Antibody Fv variants against an Algoriphagus lipoprotein

The target was a lipoprotein from Algoriphagus, possibly a single domain of it. Its binding site centred on a cysteine-containing loop, flanked by helix and strand residues. All structures and binding outcomes here were computed, not measured.

Target sequence: MKINYLVAFATMLVFSFSCQEKENPIQACGVENPVANLTWLNERVEELESTEFGRNYSYISEVLYQGQTLFMEGNCCPNCNSVFTYYDCQGNLFEDEIASTEVTENKLIWKSESSLCTVGE

Starting Fv: VH: EVQLVESGGGLVQPGGSLRLSCAASGFTLSKYSIHWVRQAPGKGLEWVASINTKVDYTSYADSVKGRFTISADTSKNTAYLQMNSLRAEDTAVYYCARDDKDYDSDDYDSISSLGYWGQGTLVTVSS VL: DIQMTQSPSSLSASVGDRVTITCRASQSVGYAVAWYQQKPGKAPKLLIYSSSNLQSGVPSRFSGSRSGTDFTLTISSLQPEDFATYYCQQDLYGPWTFGQGTKVEIK

This is the structural model for those sequences.
Amino acid sequence: MKINYLVAFATMLVFSFSCQEKENPIQACGVENPVANLTWLNERVEELESTEFGRNYSYISEVLYQGQTLFMEGNCCPNCNSVFTYYDCQGNLFEDEIASTEVTENKLIWKSESSLCTVGE
Amino acid sequence: EVQLVESGGGLVQPGGSLRLSCAASGFTLSKYSIHWVRQAPGKGLEWVASINTKVDYTSYADSVKGRFTISADTSKNTAYLQMNSLRAEDTAVYYCARDDKDYDSDDYDSISSLGYWGQGTLVTVSS
Amino acid sequence: DIQMTQSPSSLSASVGDRVTITCRASQSVGYAVAWYQQKPGKAPKLLIYSSSNLQSGVPSRFSGSRSGTDFTLTISSLQPEDFATYYCQQDLYGPWTFGQGTKVEIK
Repeated sequence: MKINYLVAFATMLVFSFSCQEKENPIQACGVENPVANLTWLNERVEELESTEFGRNYSYISEVLYQGQTLFMEGNCCPNCNSVFTYYDCQGNLFEDEIASTEVTENKLIWKSESSLCTVGE
Repeated sequence: EVQLVESGGGLVQPGGSLRLSCAASGFTLSKYSIHWVRQAPGKGLEWVASINTKVDYTSYADSVKGRFTISADTSKNTAYLQMNSLRAEDTAVYYCARDDKDYDSDDYDSISSLGYWGQGTLVTVSS
Repeated sequence: DIQMTQSPSSLSASVGDRVTITCRASQSVGYAVAWYQQKPGKAPKLLIYSSSNLQSGVPSRFSGSRSGTDFTLTISSLQPEDFATYYCQQDLYGPWTFGQGTKVEIK
């Protein structure tokens, strides 16, 4: 049974709306939920979860830099360096120096359930 | 001018205690982290402990946890390292150093590095 | 803990030589690596911060670079006052680990 696109013009209109309502899944690096589905990122998160520091203070965001998706690892440790580490989609270190003010669309994708950080709230 | 002066080192028997002082001048101690770094004779540098009173933060190397306590008296602009249950492997020159990150800054790119060091004080743990 | 593996442990060089010392972090530390010089009986002195930035008052023959987790200190033309021991340190977060040191000796 075809969905039935709706009626004649309404079918075209509703089909257009239905196509537009059928939004693409949100993707980062070609995958949904990159923490679960990028193997290197999953392994990094597990490593961070394995330590008290990582559980309390580490976090990972997805950011946009010059049209490129990067993963930004930071920490909210009150006595620590605020340097961010940036990874490309393949888990390679992004070697260009990036000031934090040059990244956009910062979306928190991981912090531990026990985190002391307030990022993403 | 920024200066750090350590004192309190000396000879102590195993199991004994010492308290080291790090007197700071030329800056307000509570605005910066103070670190203790030690160097055993003929050996490399080993980080020991850190304190930042502004953010109420202390941390210790695993080798000294439970035995050493870092503290500060901001009214005297002085940090301290209380060393208990001393062992032969604690024998070293102990330096205090200031982390250059200004914790009053909202500069996201601020970097922590040990730009100022004291002259060191020798602790010898020997029977 | 982040380990910093420094090499070589020692080297002999002549005045005027180019000297290269390397340090590898066991995990990413971004650019949060510092280099220190220490002469016998003296406290360490900061040379390079943020992997490549020259500390004020340090001669321009010293330079630092990063490639991934590999960090390099270079002395472009060794001078008599440069015979010392050099240490790298990751300063991203604690424990604030140092490399094992590299002793630079006169040939």

Numbering is sequential along each chain; antibody residues are labelled heavy-chain or light-chain. In the starting model, heavy-chain Ser33, Asn52 and Tyr103 hydrogen-bonded to target Asn79, while the light chain lay against target Phe53, Cys80, Asn81 and Val83. Each variant was made from, and compared with, the best design so far, the incumbent.

Heavy-chain p.Tyr57Phe and p.Ile111Pro were combined with light-chain p.Tyr93Arg. The predicted outcome was a decline in binding. Heavy-chain Tyr57 had packed against target Cys77, Pro78 and Asn79, and light-chain Tyr93 against target Phe53 and Cys80; heavy-chain Ile111 had no steady contact. Arginine may have replaced that aromatic packing poorly, but the variant could not be placed reliably, leaving the cause open.

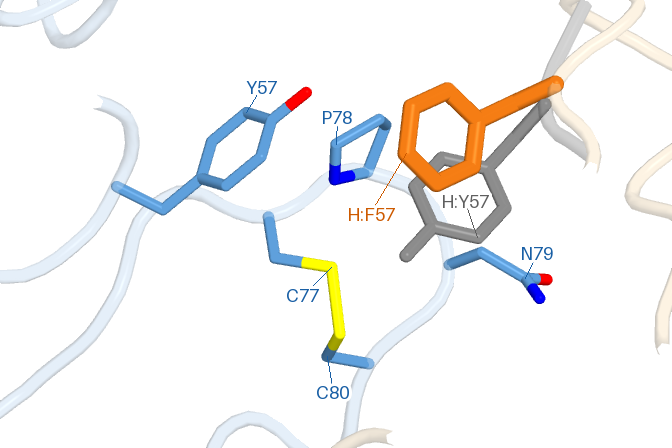
Heavy-chain p.Tyr57Phe laid onto the incumbent's pose near target Cys77, Pro78 and Asn79, with the old side chain gray, the new one orange and the target blue. Dashes in these pictures mark polar contacts in a single prediction; the description keeps to bonds found in a majority of the models.

After heavy-chain p.Ser33Leu with light-chain p.Tyr31Trp and p.Ala32Val, the Fv was predicted to hold the target far more loosely than the incumbent did. Leucine could not reproduce the serine's hydrogen bond to target Asn79, and both light-chain mutations enlarged residues already touching target Val83. Lost bonding or crowding was plausible, though no dependable structure emerged.

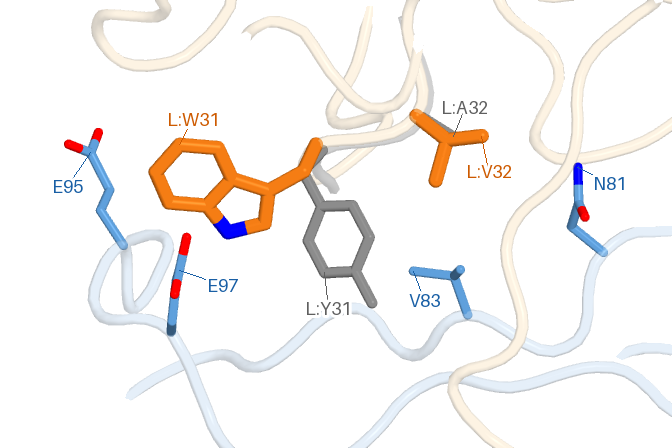
Light-chain p.Tyr31Trp and p.Ala32Val near target Asn81 and Val83.

For heavy-chain p.Ile111His with light-chain p.Trp96Tyr, binding was expected to be weaker than the incumbent's. Only the tryptophan had made a steady contact, against target Cys80. A smaller ring might have covered that cysteine less well, but the binding geometry was uncertain.

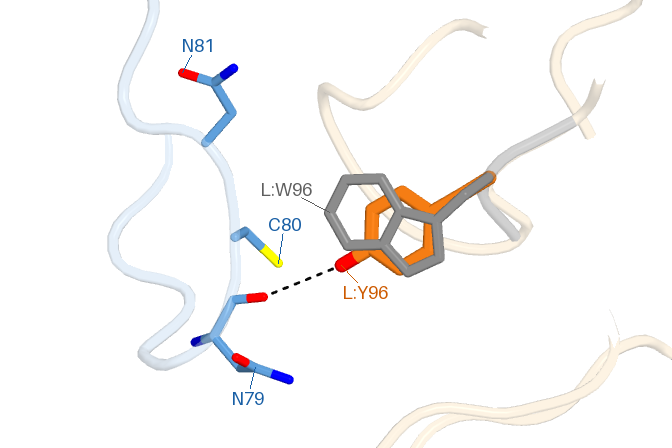
Light-chain p.Trp96Tyr beside target Asn79, Cys80 and Asn81.

Heavy-chain p.Val55Ala, p.Tyr103Gly and p.Asp109Tyr, set against the incumbent, gave weaker predicted binding. The first two cut back side chains that had packed on target Pro78 and hydrogen-bonded to target Asn79, respectively; the aspartate had no steady partner. Those losses may have mattered, although the new contacts could not be established.

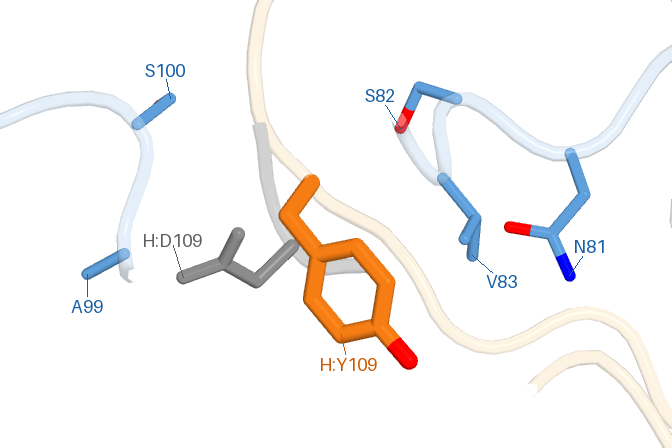
Heavy-chain p.Asp109Tyr laid onto the incumbent's pose near target Asn81, Ser82 and Val83.

Together, heavy-chain p.Tyr57Thr and p.Ile111His and light-chain p.Gln27Trp were modelled as affinity-reducing. Threonine removed the ring lying on target Cys77 to Asn79, while tryptophan added bulk where glutamine had only grazed target Arg44. With no trustworthy pose, their effects could not be separated.

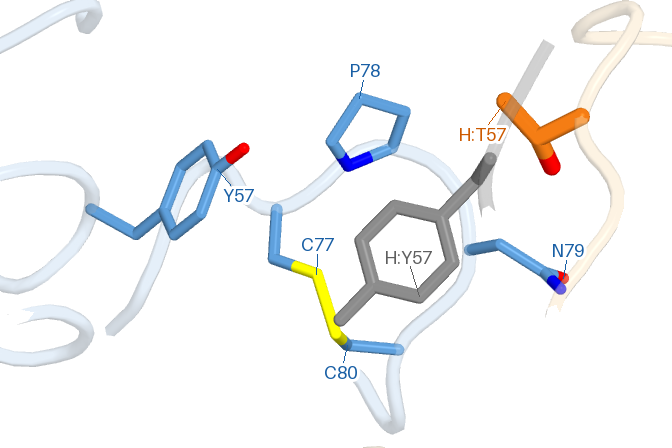
Heavy-chain p.Tyr57Thr near target Cys77, Pro78 and Asn79.

Heavy-chain p.Tyr57Val and p.Lys101Val were combined with light-chain p.Asp91Pro. The predicted outcome was a steep decline, with no reliable pose. Besides losing the same ring, this variant gave up the lysine's hydrogen bond to the target Cys80 backbone and put proline into CDR-L3, where aspartate had brushed target Asn81. Phenylalanine, threonine and valine at heavy-chain 57 had thus all accompanied declines, but never alone.

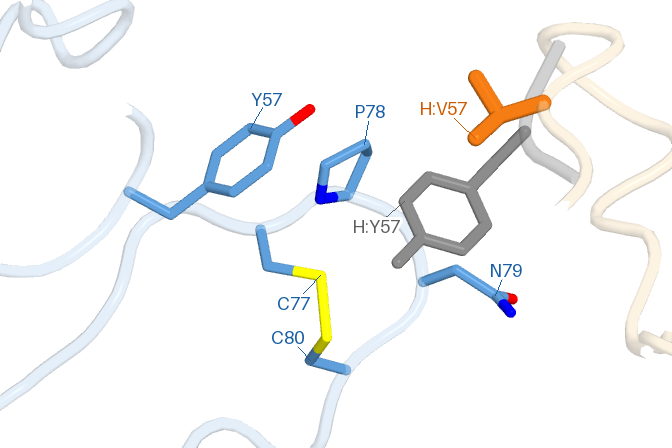
Heavy-chain p.Tyr57Val laid onto the incumbent's pose near target Cys77, Pro78 and Asn79.

After heavy-chain p.Ser110Tyr with light-chain p.Gly94Glu, the Fv was predicted to hold the target more tightly, and both mutations entered the incumbent. Neither original residue had made steady contact. The glutamate now packed against target Phe53, Cys77 and Cys80, perhaps filling empty space with its methylene groups, while the tyrosine just reached target Ser82. Heavy-chain Ser112 gained a hydrogen bond to the target Asn81 backbone, and heavy-chain Lys101 lost its bond to target Cys80. Neither mutation could be credited alone.

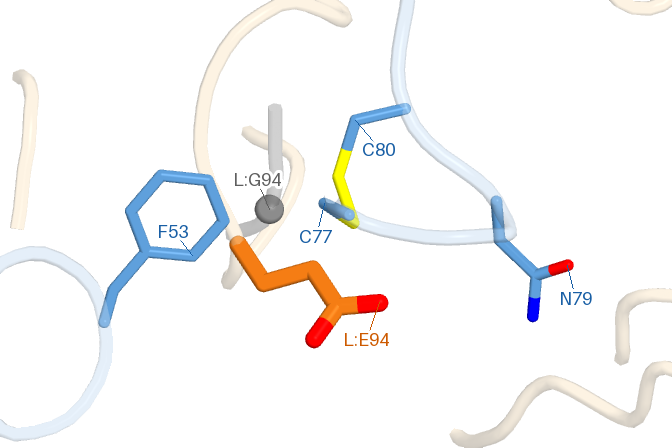
Light-chain p.Gly94Glu among target Phe53, Cys77 and Cys80.

For heavy-chain p.Ser112Arg with light-chain p.Glu94Arg, binding was expected to be much weaker than the incumbent's. Long cationic side chains replaced both the serine bonded to target Asn81 and the glutamate nestled against target Phe53, Cys77 and Cys80. This uncharged patch may have lacked room or a countercharge for arginine, but no firm pose was available to confirm it.

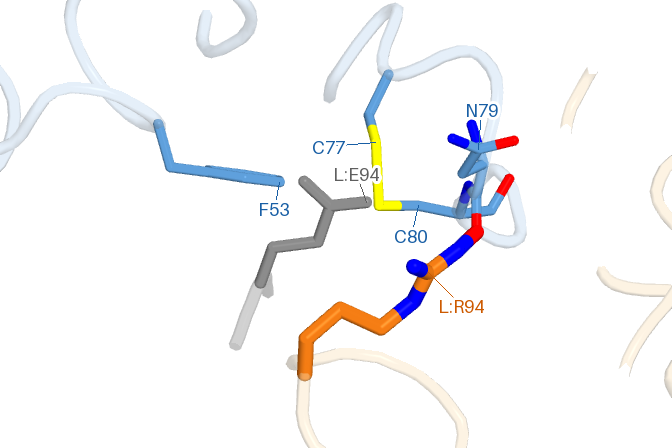
Light-chain p.Glu94Arg near target Phe53, Cys77 and Cys80.

Heavy-chain p.Ser112Pro, set against the incumbent, gave stronger predicted binding and was carried forward. The serine's hydrogen bond to target Asn81 gave way to proline packing against target Asn79, Cys80 and Asn81. Heavy-chain Tyr110 gained contact with target Asn79, and heavy-chain Lys65, in the framework, formed a salt bridge with target Glu52. As the only mutation, proline accounted for the gain, probably by fitting the loop closely and perhaps by stiffening CDR-H3.

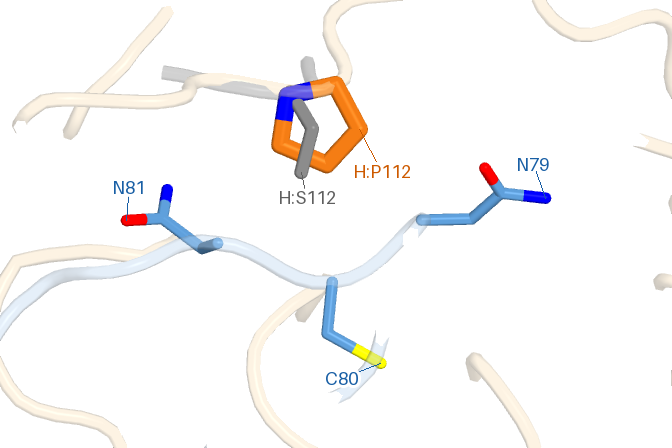
Heavy-chain p.Ser112Pro against target Asn79, Cys80 and Asn81.

Together, heavy-chain p.Tyr108Arg and p.Pro112Glu were modelled as strongly affinity-reducing. The tyrosine's backbone had hydrogen-bonded to target Ser82; arginine instead packed on target Phe84. Glutamate kept the proline's contacts with target Cys80 and Asn81, lost target Asn79, and added hydrogen bonds to target Ser82. Meanwhile heavy-chain Tyr110 lost its packing and its backbone bond to target Ser82. The new polar contacts apparently did not repay the disrupted CDR-H3 fit.

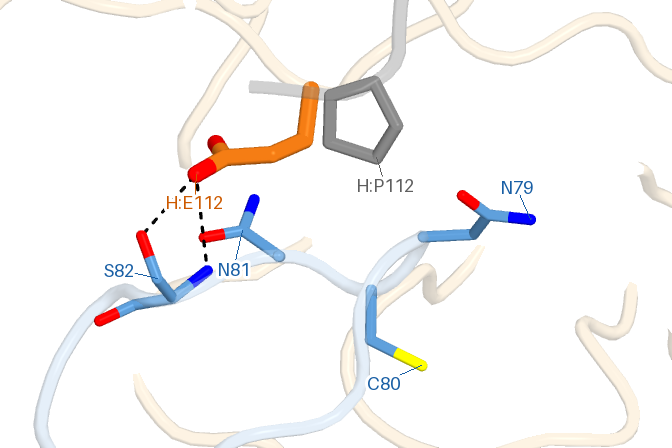
Heavy-chain p.Pro112Glu beside target Asn79, Cys80, Asn81 and Ser82.

Light-chain p.Leu92Lys was introduced alone. The predicted outcome was essentially no change, so the incumbent stayed. Leucine had packed on target Asn81 and Val83. Lysine kept only the latter packing but hydrogen-bonded to target Thr85 and the target Val83 backbone, seemingly an even trade.

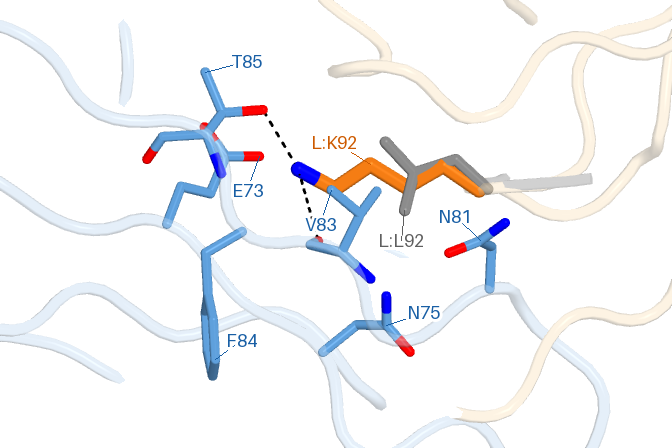
Light-chain p.Leu92Lys near target Asn81, Val83 and Thr85.

After heavy-chain p.Ser33Asp and p.Ser50Asn with light-chain p.Tyr93Gly, the Fv was predicted to hold the target far more loosely. Both serines had bordered target Asn79, the first hydrogen-bonding to it. The tyrosine had packed on target Phe53 and hydrogen-bonded to target Arg44 and Glu73, none of which glycine could match. That loss, or crowding around target Asn79, may have explained the result; the pose was unresolved.

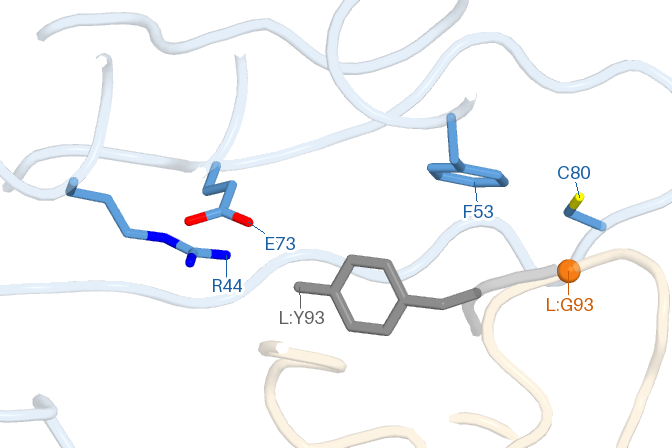
Light-chain p.Tyr93Gly near target Arg44, Phe53 and Glu73.

For light-chain p.Leu92Asp, binding was expected to be on par with the incumbent's, and leucine was retained. Aspartate still packed on target Val83 and hydrogen-bonded to target Asn75 and the backbones of target Ser82 and Val83. However, packing on target Asn81 disappeared, as did packing by heavy-chain Val55 and Tyr110. The position evidently tolerated either charge, with extra hydrogen bonds bringing no net benefit.

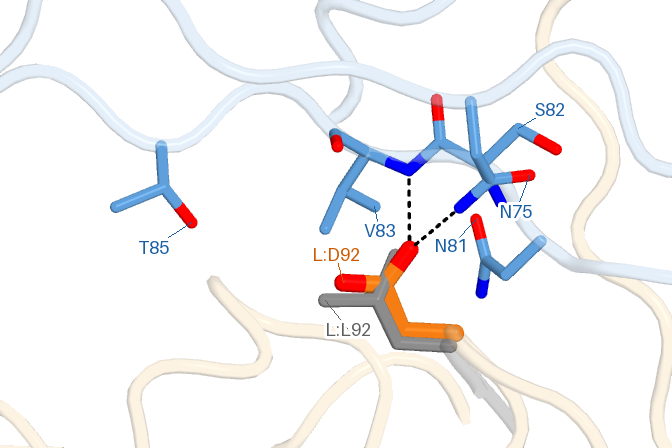
Light-chain p.Leu92Asp near target Asn75, Ser82 and Val83.

Heavy-chain p.Tyr103Thr with light-chain p.Gly30Ser and p.Tyr31Ile, set against the incumbent, gave far stronger predicted binding, and all three were kept. The serine, where glycine had made no steady contact, packed on target Val83 and hydrogen-bonded to the target Phe84 backbone. Isoleucine preserved the light-chain tyrosine's packing on target Val83. Heavy-chain Tyr103 by then only skimmed target Pro78, and threonine had no steady contact. A closer CDR-L1 fit was a plausible explanation, but no mutation was isolated.

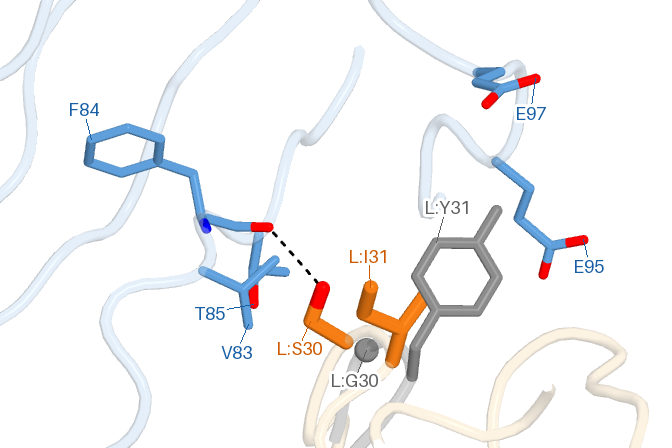
Light-chain p.Gly30Ser and p.Tyr31Ile near target Val83, Phe84 and Thr85.

This variant was the best overall, with a confidently modelled interface and far stronger predicted binding than the start. It carried heavy-chain p.Tyr103Thr, p.Ser110Tyr and p.Ser112Pro, and light-chain p.Gly30Ser, p.Tyr31Ile and p.Gly94Glu.

Final Fv: VH: EVQLVESGGGLVQPGGSLRLSCAASGFTLSKYSIHWVRQAPGKGLEWVASINTKVDYTSYADSVKGRFTISADTSKNTAYLQMNSLRAEDTAVYYCARDDKDTDSDDYDYIPSLGYWGQGTLVTVSS VL: DIQMTQSPSSLSASVGDRVTITCRASQSVSIAVAWYQQKPGKAPKLLIYSSSNLQSGVPSRFSGSRSGTDFTLTISSLQPEDFATYYCQQDLYEPWTFGQGTKVEIK

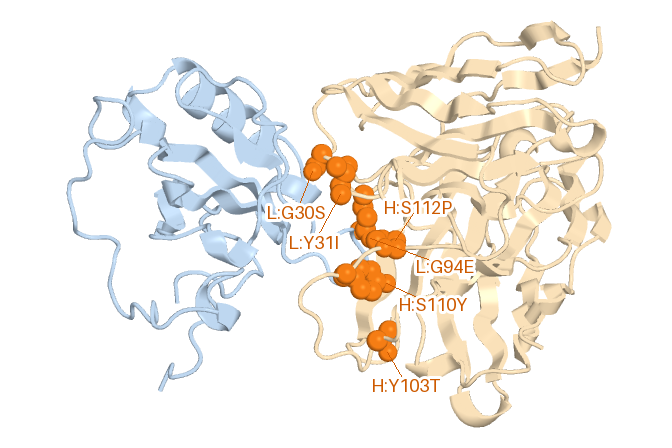
The final complex, with the target pale blue, the Fv pale orange and side chains differing from the start as orange spheres.

The predictions favored a close fit around the target's Cys77 to Phe84 loop. On the heavy chain, that meant small polar Ser33 and Asn52 bonding to target Asn79, Val55 and aromatic Tyr57 covering target Pro78, Tyr110 lying along the loop, and compact Pro112 against target Cys80 and Asn81. On the light chain, it meant small Ser30 and aliphatic Ile31 at target Val83, Tyr93 offering both a ring and a hydroxyl, and Glu94 reaching target Phe53 and the two cysteines; position 92 was permissive. Combinations that put long charged residues at heavy-chain 112, replaced heavy-chain Ser33 or Tyr57, or changed light-chain Tyr93 were disfavored, although each mutation's share remained unknown. Adding hydrogen bonds at the expense of packing brought no predicted gain.